# Designing a minibinder for the bacterial sulfur carrier protein ThiS

Target, ThiS: MAHISFTPNLQRHLDVPELDVAAASVAEALDAAFASNPRLRGYLLDDQGRLRRHVAVFVDARQVDDRRRLSDPVGPSSEIFVVQALSGG

Starting binder: SPADDAYLNISLKEDGSIDVSEEADEDTGLANVFADEFERLYASKGARIEERKKRRVRLAFPKSKATKKELLEYIGDALEAAFAKIDQ

Every structure here is computed rather than measured, so read each effect on binding as a prediction.

## Design 1

What does Y7M, in the binder's first strand, do to the starting design?

Predicted affinity decreases. Both side chains lie against target R53 and R67, but a flat aromatic ring probably suits these arginines better than a flexible methionine does. The starting design remains the running best.

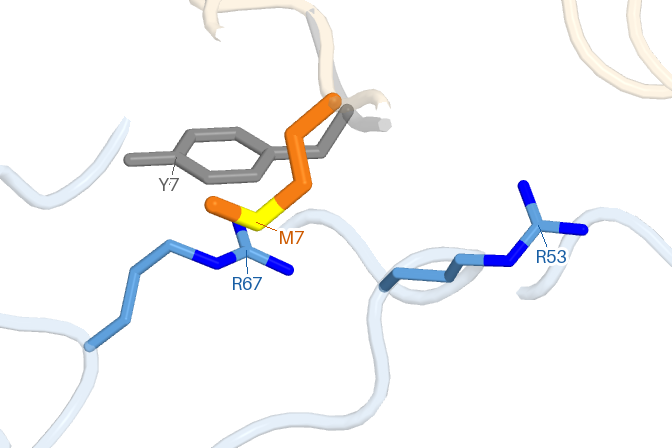
Y7M beside target R53 and R67, with the old side chain gray, the new one orange and target residues blue. Only one of the repeated predictions is pictured each time, with dashes for its possible hydrogen bonds; a bond that most other predictions lack is treated as absent in the text.

## Design 2

How do A3D, in a loop, and K69R, in the second helix, fare together?

The ranking is essentially unchanged, and neither is kept. Binder position 3 still hydrogen-bonds to target R53 through the backbone. R69 preserves the positive charge and the salt bridge to target E18, though it loses lysine's contact with target F81.

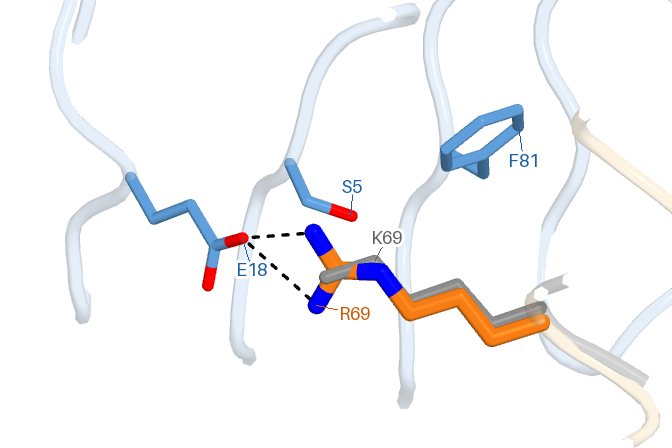
K69R with target S5, E18 and F81.

## Design 3

What follows from the binder loop mutations R55G and S64T?

Predicted affinity holds about level, so the running best stands. Neither position has a lasting contact with ThiS before or after. Elsewhere, binder D87 loses its hydrogen bond to target H54 at no evident cost.

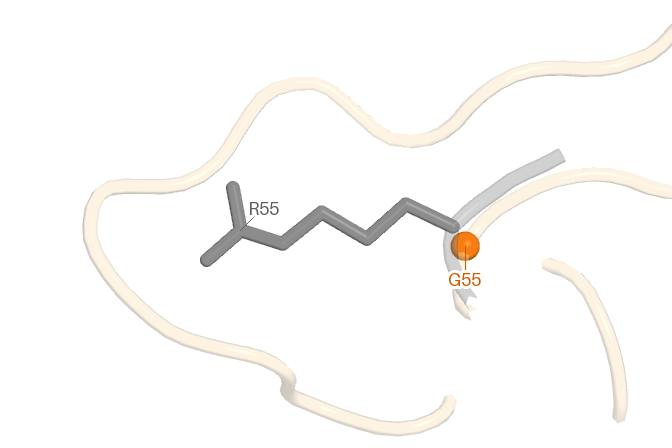
R55G, with no target residue near enough to draw.

## Design 4

What happens with two new aromatics, A6W in a loop and E73Y in the second helix?

The design ranks alongside the running best and is set aside. W6 rests against target R53, which alanine only grazed, but binder D4 loses its backbone hydrogen bond to that arginine, possibly offsetting the gain. Y73 meets target P8 and F81, as glutamate did.

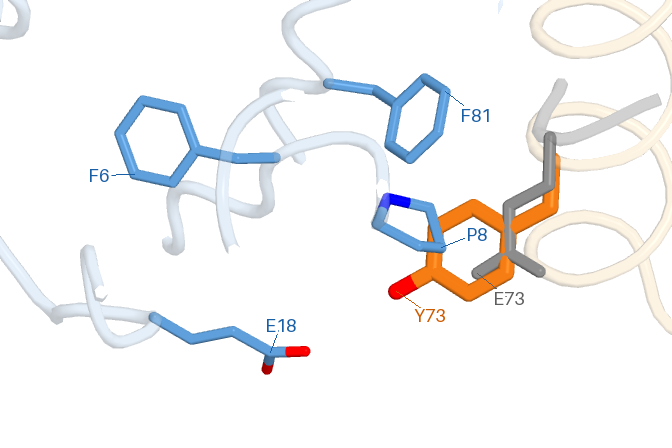
E73Y with target F6, P8, E18 and F81.

## Design 5

How does I10L, in the first strand, perform with D87I, in the second helix?

The pair underperforms in silico. L10 retains the contact with target F58 and the backbone hydrogen bond to target Q63. I87 still touches target R53 but cannot form aspartate's salt bridge to it or the hydrogen bond to target H54. Binder F83 also leaves target A85. The lost charge pairing is a plausible cause, although neither mutation is tested alone.

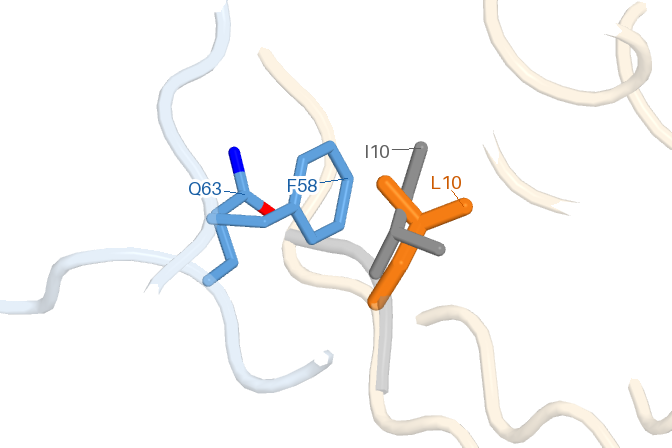
I10L with target F58 and Q63.

## Design 6

What is the effect of L8K in the first strand?

It ranks lower. L8 makes a backbone hydrogen bond to target Q63, whereas the lysine variant cannot be placed reliably on ThiS, leaving its contacts unknown. Leucine may help hold the strand in position.

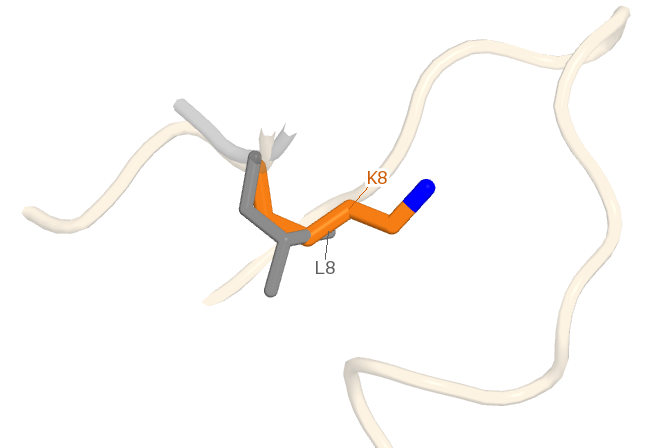
L8K, with no target residue within drawing distance.

## Design 7

Does removing a loop charge with D5N change the prediction?

Hardly: the design ranks about the same and is not kept. D5 only brushes target R53, and N5 has no persistent partner, suggesting that this charge contributes little.

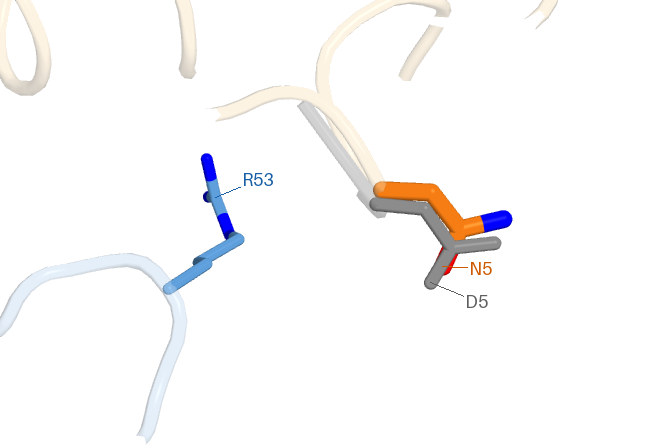
D5N with target R53.

## Design 8

Where does I10M, combined with K68G in the second helix, leave the design?

It stays roughly even with the running best, which is retained. M10 keeps isoleucine's contacts with target F58 and Q63, while G68 gives up lysine's contact with target A61. Binder E80 gains a salt bridge to target R12, but binder E73 and F83 separate from target F81 and A85, respectively.

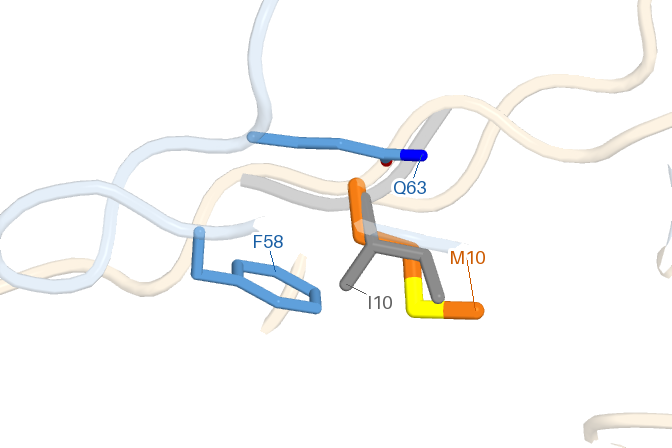
I10M with target F58 and Q63.

## Design 9

What comes of F83M in the second helix?

The mutation is expected to reduce affinity. Phenylalanine spans target R53, H54 and A85, while methionine misses R53. Binder L79 picks up target A85, but binder D87 loses its hydrogen bond to target H54. The broad ring seems better shaped for the flat groups of arginine and histidine.

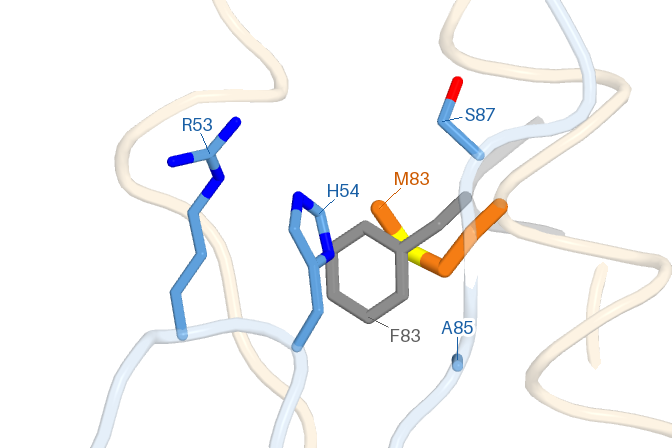
F83M with target R53, H54, A85 and S87.

## Design 10

How does K68I compare with the running best?

It comes out far ahead in the prediction and becomes the new running best. Lysine lay against target A61, whereas isoleucine just grazes target F81. Farther along the helix, binder D77 gains a hydrogen bond to target N9, and binder E80 a salt bridge to target R12. Binder E73 and F83 lose touch with target F81 and A85, respectively.

Most of these shifts also occur in design 8, so the contacts do not fully explain the gain. A branched hydrophobic residue may seat the helix better than lysine or glycine.

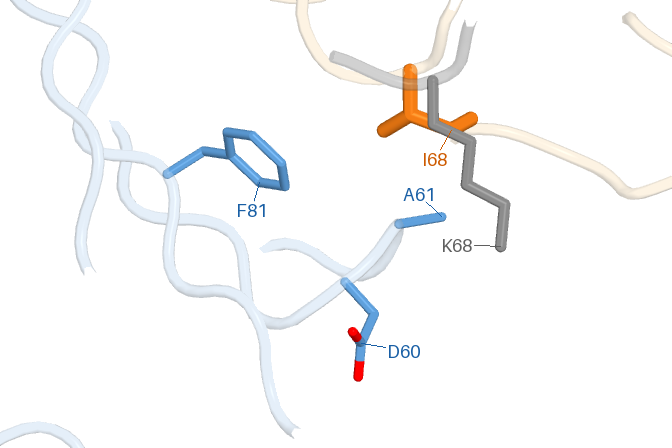
K68I with target D60, A61 and F81.

## Design 11

With I68 carried forward, what does the charge reversal D87R do?

Predicted affinity decreases sharply. The salt bridge to target R53 disappears, and R87 only skims target G88 and G89, perhaps repelled by R53. The new links from binder D77 and E80 to target N9 and R12 also vanish.

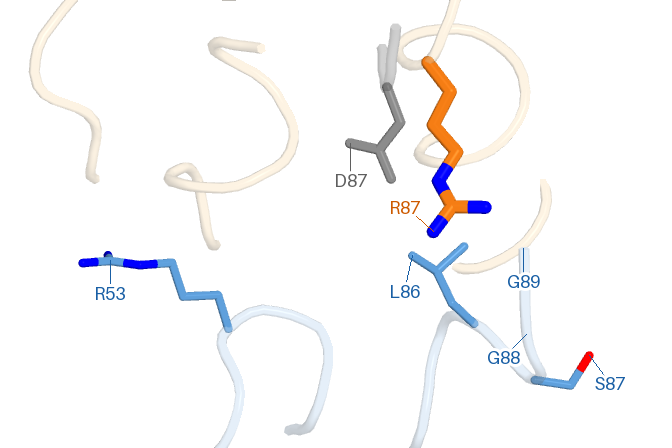
D87R with target R53, G88 and G89.

## Design 12

What results from L72W in the second helix?

The design ranks far lower. Tryptophan keeps leucine's contacts with target F58 and F81 and adds target A61. More contact need not mean a better fit: the large ring probably crowds this hydrophobic patch.

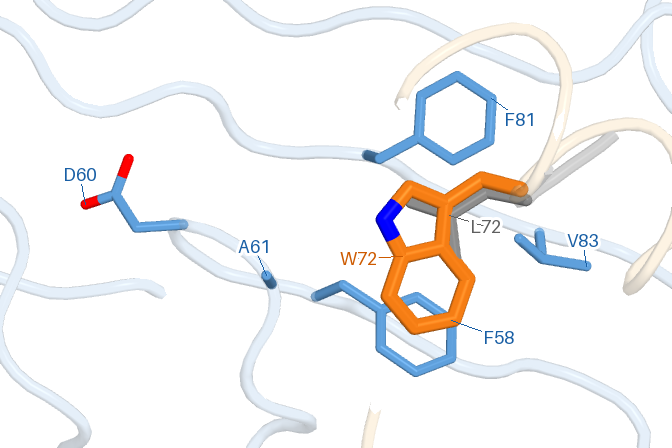
L72W with target F58, A61 and F81.

## Design 13

How does F83M behave now that I68 is present?

It falls far behind in the prediction. F83 leans on target R53 and H54, while M83 now keeps no stable contact with ThiS. This reinforces the inference that the ring matters here.

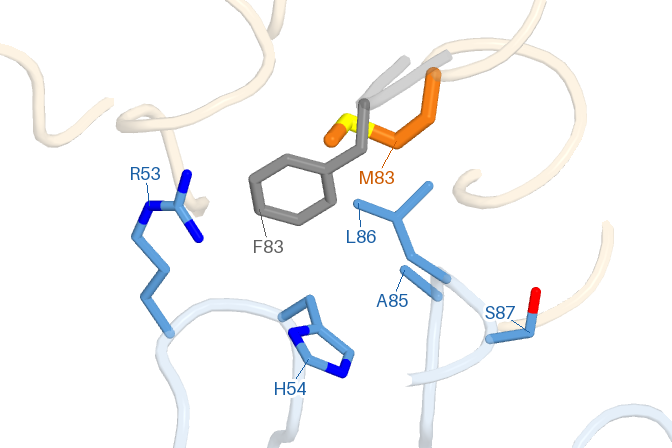
F83M with target R53, H54 and A85.

## Design 14

What happens when L8H places histidine in the first strand?

This is expected to reduce affinity greatly. The backbone hydrogen bond to target Q63 gives way to glancing contacts with target R53, A56, Q63 and R67. Binder D4 and Y7 lose their holds on target R53, and binder D77 its bond to target N9. Together with L8K, this suggests that a polar side chain here unsettles the strand.

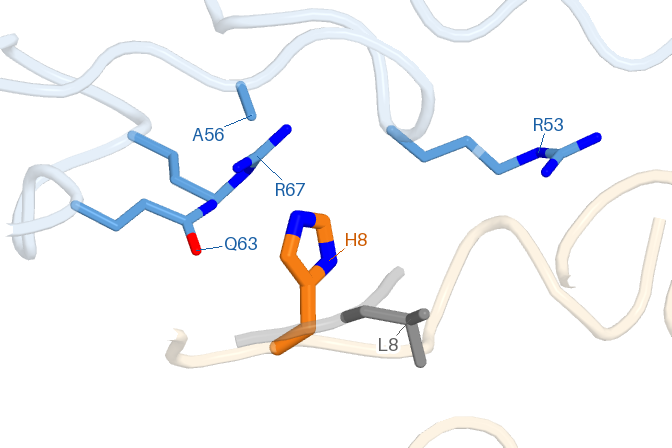
L8H with target R53, A56, Q63 and R67.

## Design 15

How does the second helix respond to E73Y and D87Y?

The design underperforms heavily in silico. Y73 keeps target P8 and adds target T7 and F81, but Y87 forfeits the salt bridge to target R53 and finds no replacement. Binder K69 gains a hydrogen bond to target S5, while binder D77 loses its bond to target N9. Since design 4 tolerates E73Y, D87Y is the likelier cause.

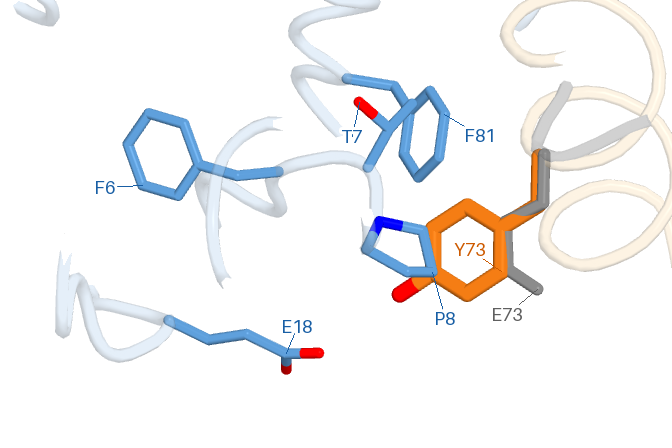
E73Y with target T7, P8 and F81.

## Design 16

What do I10H and L72I do together?

Predicted affinity increases, and both join I68 in the running best. H10 keeps the contact with target F58 and the backbone bond to target Q63, while its polar ring adds a hydrogen bond to Q63. I72 sits against target F58 and F81 like leucine, with the same size but different branching. Either change could contribute, and neither is isolated.

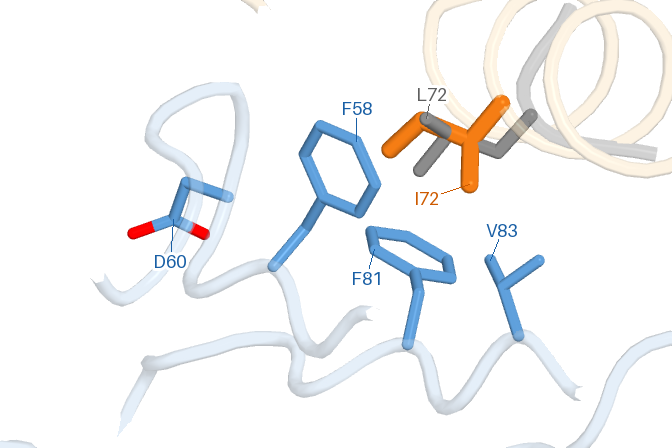
L72I with target F58, D60, F81 and V83.

## Design 17

What if I72L restores leucine while E73R reverses the neighboring charge?

The design ranks much lower, and both mutations are dropped. L72 still meets target F58 and F81, while R73 keeps target P8 but loses target T7. These modest differences do not explain so large a drop, which could reflect the branching, the charge or both.

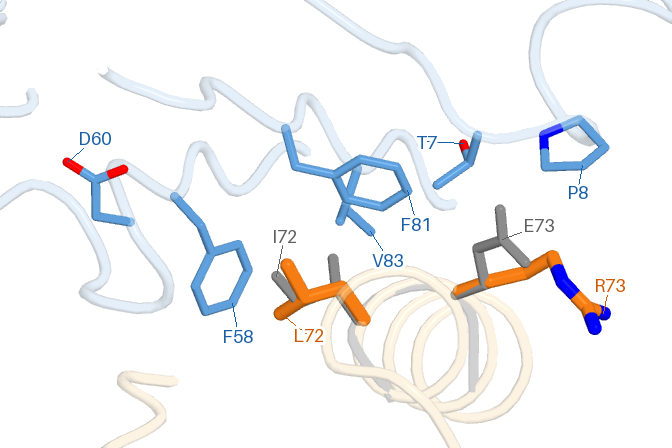
I72L and E73R with target T7, P8, F58 and F81.

## What ThiS wants from a binder

The overall best is design 16, which carries I10H, K68I and L72I and ranks far higher than the start, with a confidently predicted interface.

Its sequence: SPADDAYLNHSLKEDGSIDVSEEADEDTGLANVFADEFERLYASKGARIEERKKRRVRLAFPKSKATIKELIEYIGDALEAAFAKIDQ

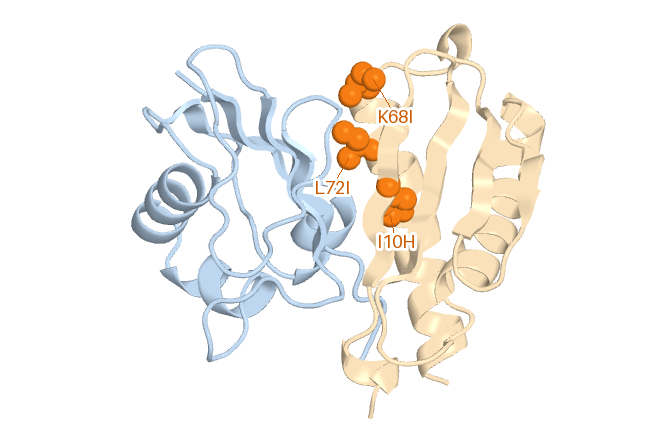
The final complex, with ThiS pale blue, the binder pale orange and side chains that differ from the start as orange spheres.

Along the binder's first strand, the predictions favor aromatic Y7 against target R53 and R67, leucine at position 8, and backbone hydrogen bonds from positions 8 and 10 to target Q63. Position 10 covers target F58, and histidine there also offers a side-chain bond to Q63.

In the second helix, they favor medium-sized hydrophobic residues: I68, which rests on target A61 in the final model, and I72 against target F58 and F81. Aromatic F83 meets target R53 and H54, and acidic D87 pairs with R53. The best design also has salt bridges from binder K69 and E80 to target E18 and R12, respectively.

The predictions disfavor methionine at binder positions 7 and 83, lysine or histidine at 8, and tryptophan at 72. Every design that gives up the negative charge at 87 also ranks lower.